Tuning a nanobody against a Nitrososphaerota transcription elongation factor

The target is a transcription elongation factor from Nitrososphaerota, or possibly one domain of it: MGRKRRKVIKVTRRKLPKVFSCPQCGMASIRVLINSEEPSKVVCGSCGLTWEKANVSKRKEAIDLYNEFVDEFMSRRG

The starting binder is a 123-residue nanobody (VHH): QVQLQESGGGLVQAGGSLRVSCAASGRTASRYVAAWFRQAPGKEREFLAAMDRFGGTEYGDSVRGRFTISRDYAKNSVDLQLDGLRPEDTAVYYCAAGGGFSPSESEEEYYYWGQGTQVTVSS

The two are predicted to dock like this:
């Protein structure tokens, strides 16, 4: 997080908590399931939003896959 | 786990129409991007159409304006209406599904595939 010349009160996510928030409904109900031989999944237990990605390394960390999921969701055609 | 089954293939005269359907079992089609591909003997598999879970669509250039992709929410199916058929449309037609958020022409975005249904267009 960089310093700005004018201070603005903002809410930032500087540290990913142990609980992942859903970009659609806001609930902390995200499950990340990493698989190497089946599609890996990111699923919201509250609203049911589901994303799958094939060919994900078993060494992939949950935070990294979650970030990809969020990026794709935010860039989707609206 | 998603299992896909195509139906509606058959023999049709040039200029005719046919509707192929892709029924999904397990998870609902509303969780996946659905697509149709085809493969004629001796040719590479060709992208035809895709529909995402939000209603966005994409069509291959060779079929734009003749083929229409749609969802039947009651049957949990994704259908492809084939109009203005020509002998060169003869191929095996494949249904596919992937877990992304946008339609894609790329085969690698689709993990689940049906077995295919034959469409034969006679002159």
């Amino acid at each position: 997080m960089g310093r700005k010349r004018r201070k603005v009160i903002k809410v930032t996510r500087r540290k990913l908590p142990k609980v992942f928030s859903c970009p659609q409904c806001g609930m902390a109900s995200i499950r990340v399931l990493i698989n190497s031989e089946e599609p890996s999944k990111v699923v919201c237990g509250s609203c049911g939003l589901t994303w799958e990605k094939a060919n994900v390394s078993k060494r992939k960390e949950a935070i990294d896959l979650y970030n990809e999921f969020v990026d794709e969701f935010m860039s989707r055609r609206g | 786990q998603v299992q896909l089954q195509e139906s509606g293939g058959g023999l049709v005269q040039a200029g005719g129409s046919l509707r192929v359907s892709c029924a999904a079992s397990g998870r609902t089609a509303s969780r996946y991007v659905a697509a149709w591909f085809r493969q004629a003997p001796g040719k590479e598999r060709e992208f035809l159409a895709a529909m995402d879970r939000f209603g966005g669509t994409e069509y291959g250039d060779s079929v734009r304006g003749r083929f229409t992709i749609s969802r039947d929410y009651a049957k949990n199916s994704v259908d492809l209406q084939l109009d203005g058929l020509r002998p060169e449309d003869t191929a095996v037609y494949y249904c596919a599904a992937g877990g992304g958020f946008s339609p894609s022409e790329s085969e690698e975005e689709y993990y689940y595939w049906g077995q295919g249904t034959q469409v034969t267009v006679s002159s």

The site combines a target strand, L49 to E52, with the helix carrying F69, E72 and F73 and the loop residues P39, A54 and R76. From the binder's CDR3, F101 nestles between strand and helix, G99 pairs its backbone with target E52, Y112 hydrogen bonds to E52, and Y111 rests against P39 and A54. Y32 in CDR1 also bonds to target E52, while in CDR2, R53 bonds to the backbone of target T50 and F54 leans on target R76.

Numbering is sequential along each chain and follows no antibody scheme. Every structure here, and every gain, loss or tie, is computed rather than measured. Each mutant is made from, and compared with, the best design so far, which I call the reference.

Y111R is predicted to be very harmful. The tyrosine ring lies against target P39 and A54, and with arginine the binder has no reliable placement. Those small nonpolar residues probably suit a flat ring better than a flexible charged chain, even with target glutamates nearby.

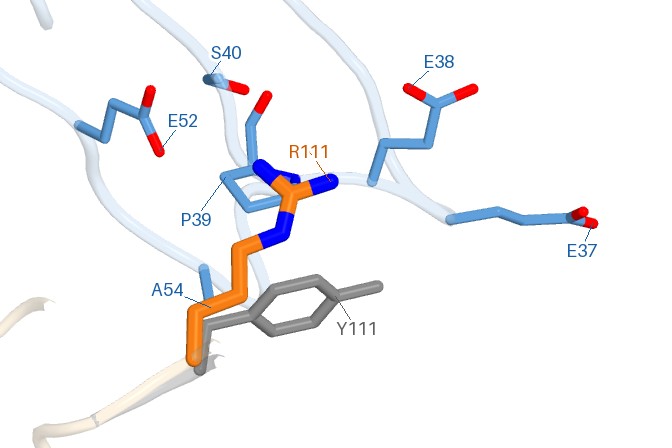
Y111R overlaid on the reference pose near target E38, P39 and A54, with the old side chain in gray, the new one in orange and target residues in blue. Only one of the repeated predictions is pictured each time, with dashes for its possible hydrogen bonds; a bond that most other predictions lack is treated as absent in the text.

Y111K is also predicted to be very harmful. Lysine gives up the same ring contact with target P39 and A54, and again no dependable complex emerges. Positive charge in either shape seems a poor trade for tyrosine here.

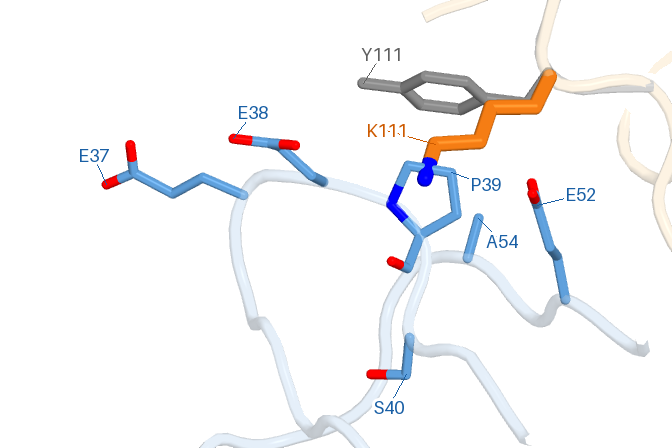
Y111K overlaid on the reference pose, with target E37, E38, P39 and A54.

For Y32W, the prediction is severe harm. Binder Y32 both touches target E52 and hydrogen bonds to it, whereas the mutant cannot be placed with confidence. Tryptophan is still aromatic, but it is bulkier and lacks the hydroxyl, and either difference could matter.

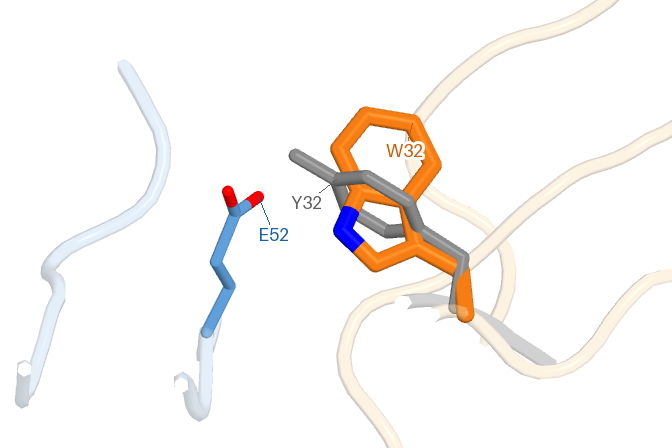
Y32W beside target E52, superimposed on the reference pose.

F54L/Y112H is predicted to be strongly harmful. It takes away the phenyl ring next to target R76 and shortens the side chain that bonds to target E52, leaving the binding mode uncertain. Histidine can donate a hydrogen bond but may not reach far enough, although the two mutations cannot be judged separately.

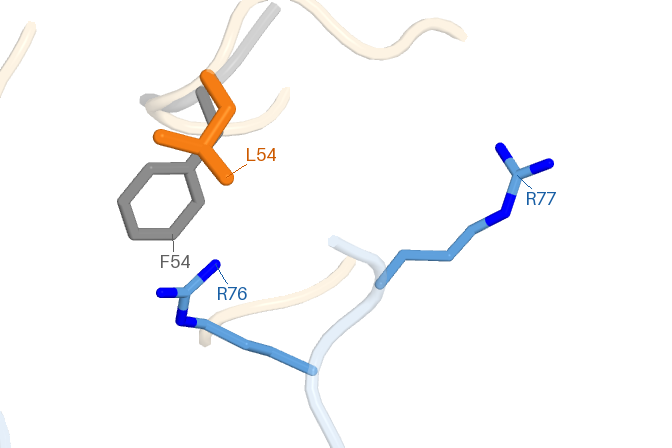
F54L on the reference pose, next to target R76 and R77.

V33S/E107D comes out as very harmful in the prediction. Neither V33 in CDR1 nor E107 in CDR3 has a steady partner on the target, so contacts do not explain why this mutant lacks a convincing pose. An effect on the binder's own loop structure is one possibility.

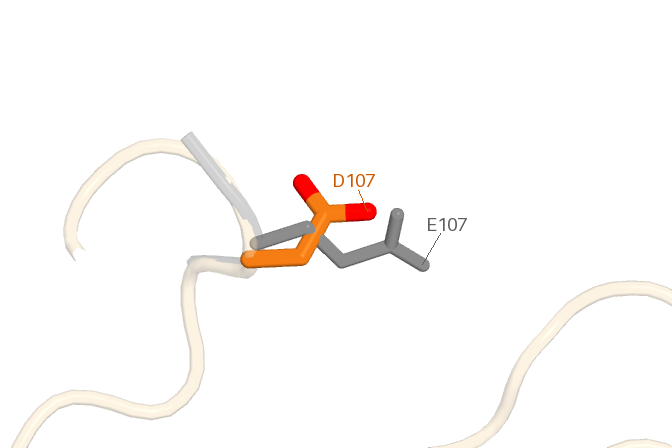
E107D on the reference pose, with no target residue close enough to draw.

R53S/F101V is predicted to be highly harmful. In the reference, binder R53 bonds to the target T50 backbone, and F101 is surrounded by target L49, W51, F69, E72, F73 and R76. The mutant has no trustworthy pose. Serine is probably too short for that bond and valine too small for that largely hydrophobic pocket, and either loss might be enough.

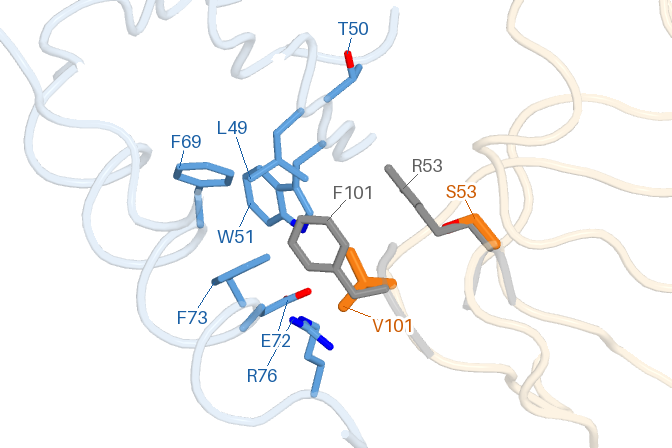
F101V and R53S on the reference pose, among target L49, T50, W51, F69 and F73.

F54M/F101L is likewise predicted to be very harmful. The rings beside target R76 and in the pocket at target W51 both become nonaromatic, and no clear binding mode remains. Since both replacements are hydrophobic, ring shape or size probably matters at one or both positions.

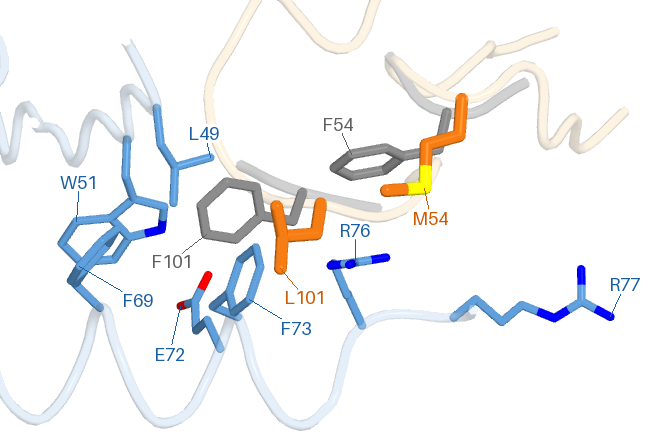
F101L and F54M overlaid on the reference pose, with target L49, W51, F69, F73 and R76.

G100D/Y111D is predicted to do serious harm. Binder G100 only grazes target W51 and E52, while Y111 covers target P39 and A54. The mutant's placement is unresolved, but it plausibly suffers from losing the ring, from bringing carboxylates toward the target's E37, E38 and E52, or from both.

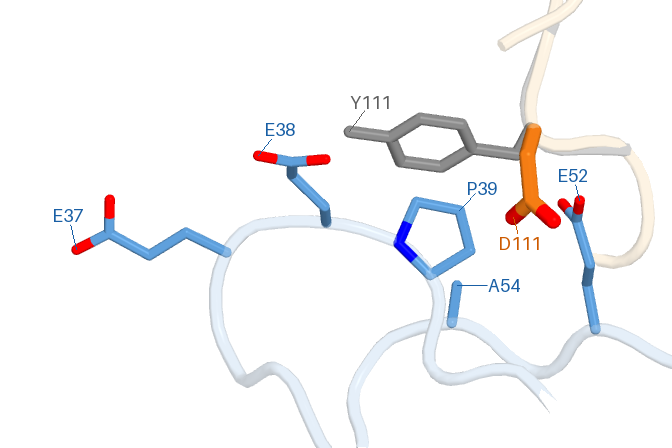
Y111D superimposed on the reference pose near target E37, E38, P39 and E52.

G99L is predicted to be very harmful on its own. Binder G99 makes a backbone-to-backbone hydrogen bond with target E52, and the leucine version finds no settled position. Leucine has the same backbone groups, so its branched side chain may crowd the interface or change the loop's preferred shape.

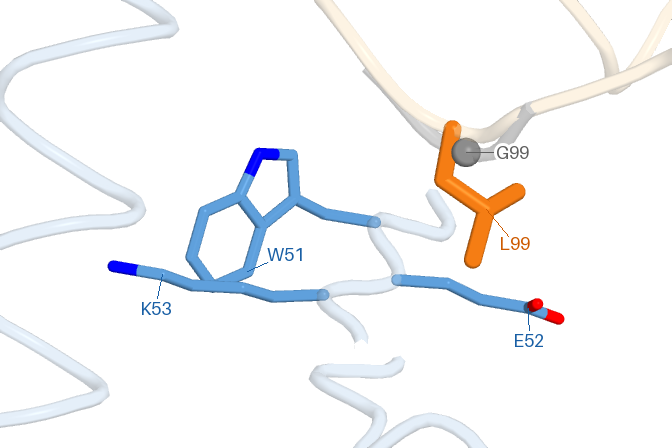
G99L on the reference pose, alongside target W51, E52 and K53.

F54Y/S102P is predicted to be harmless, roughly tying with the reference, but the binder sits differently. Binder F54 and, faintly, S102 originally touch target R76. Now Y54 lies against target V70 and M74 and hydrogen bonds to D71, while the P102 backbone bonds to target S21. A tie in another pose says little about how either residue suits the original one, and the starting design remains the reference.

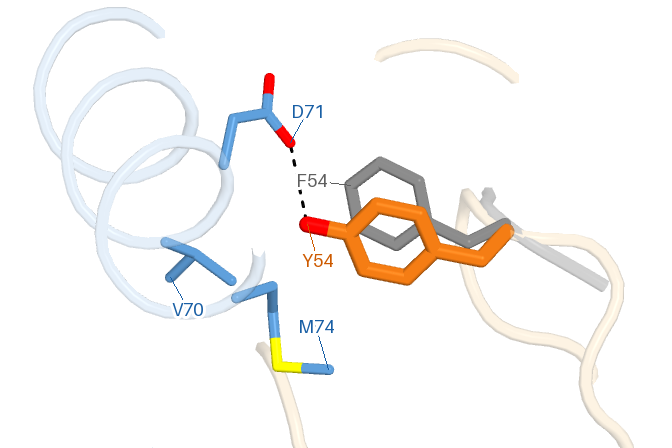
F54Y with target V70, D71 and M74, the old binder superimposed on the new pose.

S102R/P103I is predicted to be helpful. Where binder S102 only brushes target R76, R102 lies against it, and binder F101 trades its R76 contact for a backbone hydrogen bond to target E72. Position 103 has no steady target contact before or after. Arginine offers more surface, and removing proline may let CDR3 settle differently, so the credit cannot be assigned. Both mutations enter the reference.

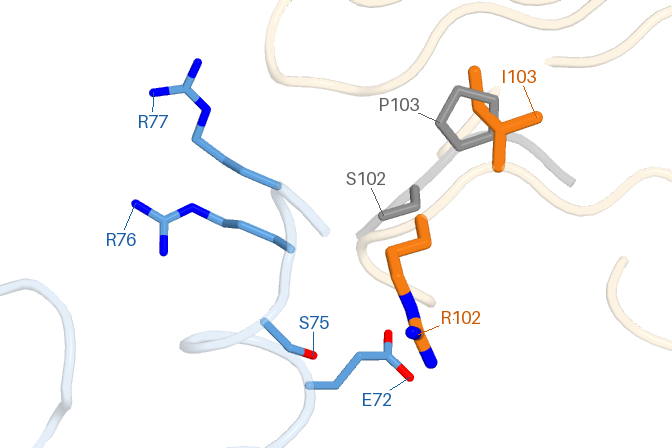
S102R and P103I with target E72, S75, R76 and R77.

T28S/R102Y is predicted to be strongly harmful. Binder T28 in CDR1 has no lasting target contact, R102 lies along target R76, and the mutant cannot be positioned reliably. Losing the arginine is the more obvious suspect, but T28S is not ruled out.

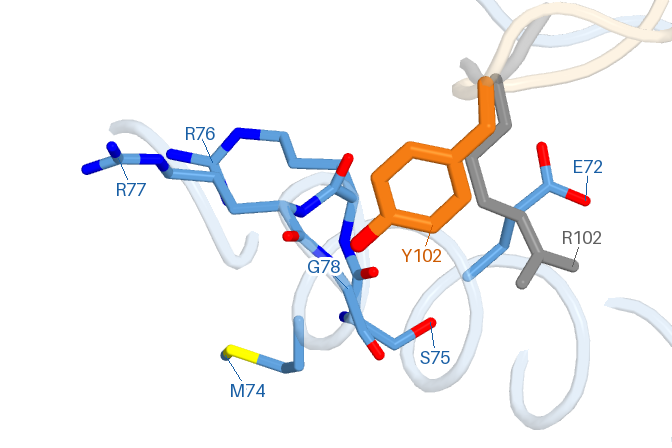
R102Y overlaid on the reference pose near target E72, S75 and R76.

G98S/E109D is helpful according to the prediction, and both mutations are carried forward. Neither CDR3 position touches the target steadily, before or after. Binder R27 now comes near target K41, a pairing of like charges that should not be favorable in itself. The contacts therefore do not explain the gain, which may come from the shape of the loop.

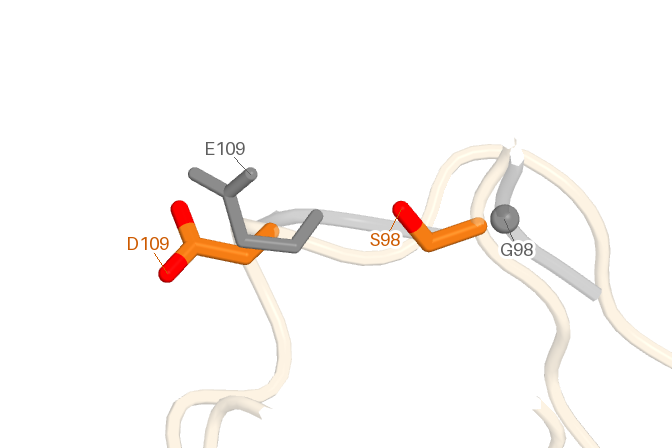
G98S and E109D, with no target residue near enough to be shown.

R102E is predicted to be very harmful. In the current reference, binder R102 rests against target E72, and reversing its charge leaves no credible pose. Repulsion between the two glutamates is a reasonable inference, along with the loss of arginine's long contact surface, which tyrosine may also fail to reproduce.

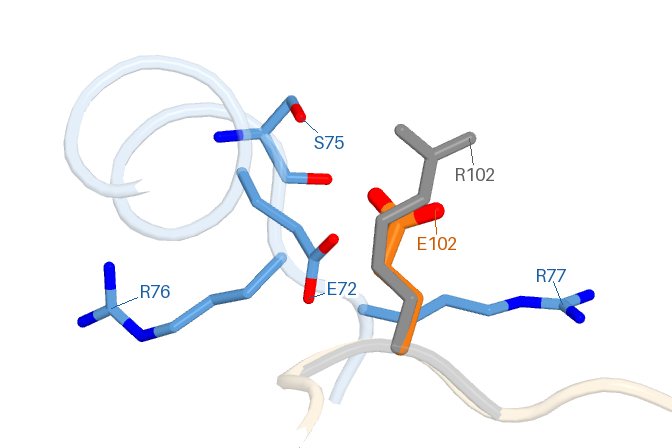
R102E on the reference pose, with target E72, S75, R76 and R77.

R31P/G99R is predicted to be highly harmful. Binder R99 keeps the backbone bond to target E52 and adds contact with that residue, so a side chain can fit here. However, P31 loses the light touch of R31 on target G48 and T50, and binder Y32 loses its hydrogen bond to E52. Binder R27 also moves away from target K41, evidently without compensating. Proline may distort CDR1, or the new arginine may displace Y32.

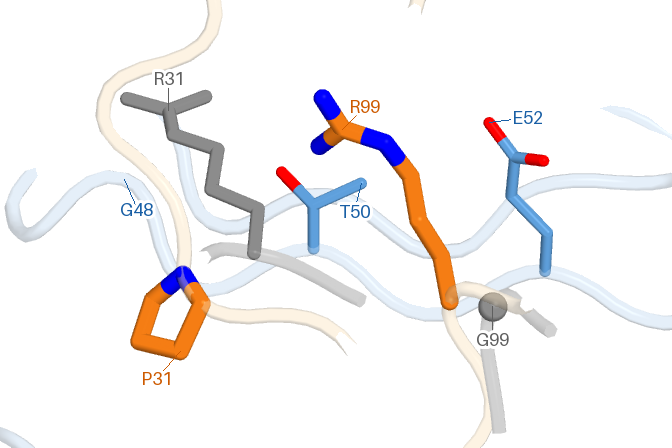
G99R and R31P with target G48, T50 and E52.

With Y112L, the predicted effect is very harmful. Binder Y112 lies against target E52 and hydrogen bonds to it, while leucine makes no steady target contact. Neighboring Y111 picks up a bond to E52, but this does not rescue the design. Position 112 appears to need tyrosine's reach and hydroxyl.

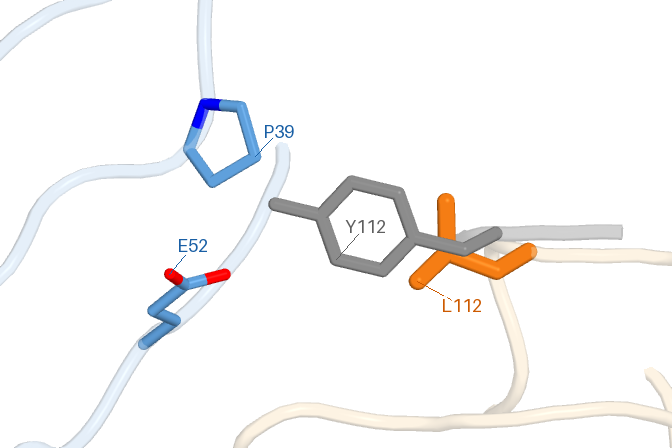
Y112L with target P39 and E52.

F54W is predicted to be helpful and joins the reference. Binder F54 contacts target R76, and tryptophan keeps that contact while also reaching target F73. The larger indole likely suits this spot because it offers a broad face to the arginine and extends to an aromatic residue that also borders binder F101.

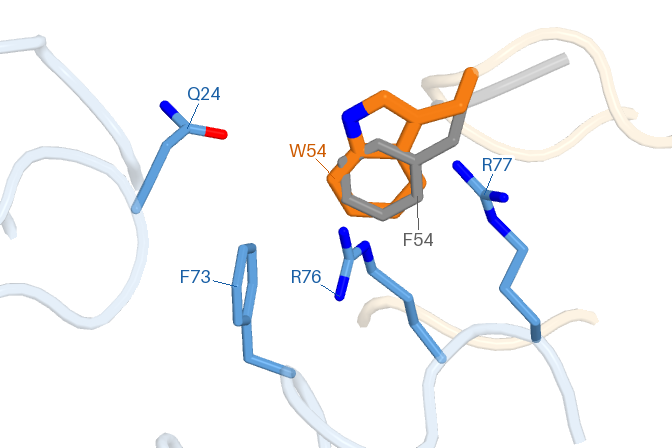
F54W with target Q24, F73, R76 and R77.

The best design overall carries F54W/G98S/S102R/P103I/E109D, is predicted to be far better than the start, and has a confidently modelled interface: QVQLQESGGGLVQAGGSLRVSCAASGRTASRYVAAWFRQAPGKEREFLAAMDRWGGTEYGDSVRGRFTISRDYAKNSVDLQLDGLRPEDTAVYYCAASGGFRISESEEDYYYWGQGTQVTVSS

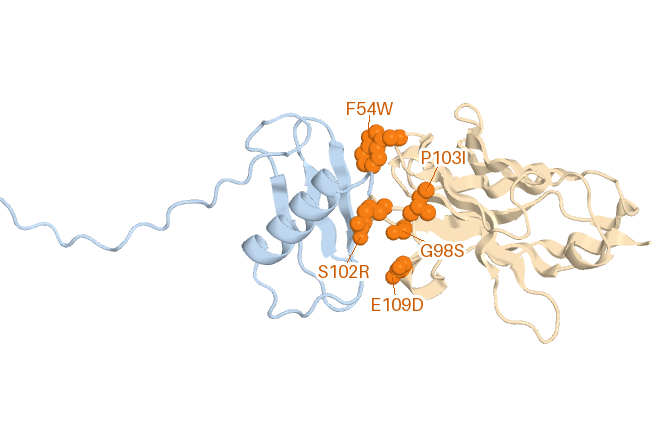
The final complex, with the target in pale blue, the binder in pale orange and the side chains that differ from the start as orange spheres.

For this target, the predictions favor aromatic residues over the hydrophobic patch: phenylalanine at binder position 101 against target L49, W51, F69 and F73, and tryptophan at 54 spanning target F73 and R76. Beside them they favor arginine at 102, next to target E72. Along the strand, they favor binder Y32 and Y112 hydrogen bonding to target E52, G99 pairing with its backbone, and Y111 covering target P39 and A54. Binder R31 and R53 bond to the backbone of target G48 and T50 in the final model, though neither is tested alone. Binder S98, I103 and D109 are worth keeping as members of helpful pairs, despite having no steady target contact.

The predictions argue against charged residues at binder position 111, glutamate at 102, leucine at 99 or 112, and tryptophan at 32. On the weaker evidence of paired mutations, they also discourage smaller aliphatic residues at 54 and 101. Extra bulk is favored at 54, where it reaches more target surface, while the tyrosines around target E52 are best left as they are.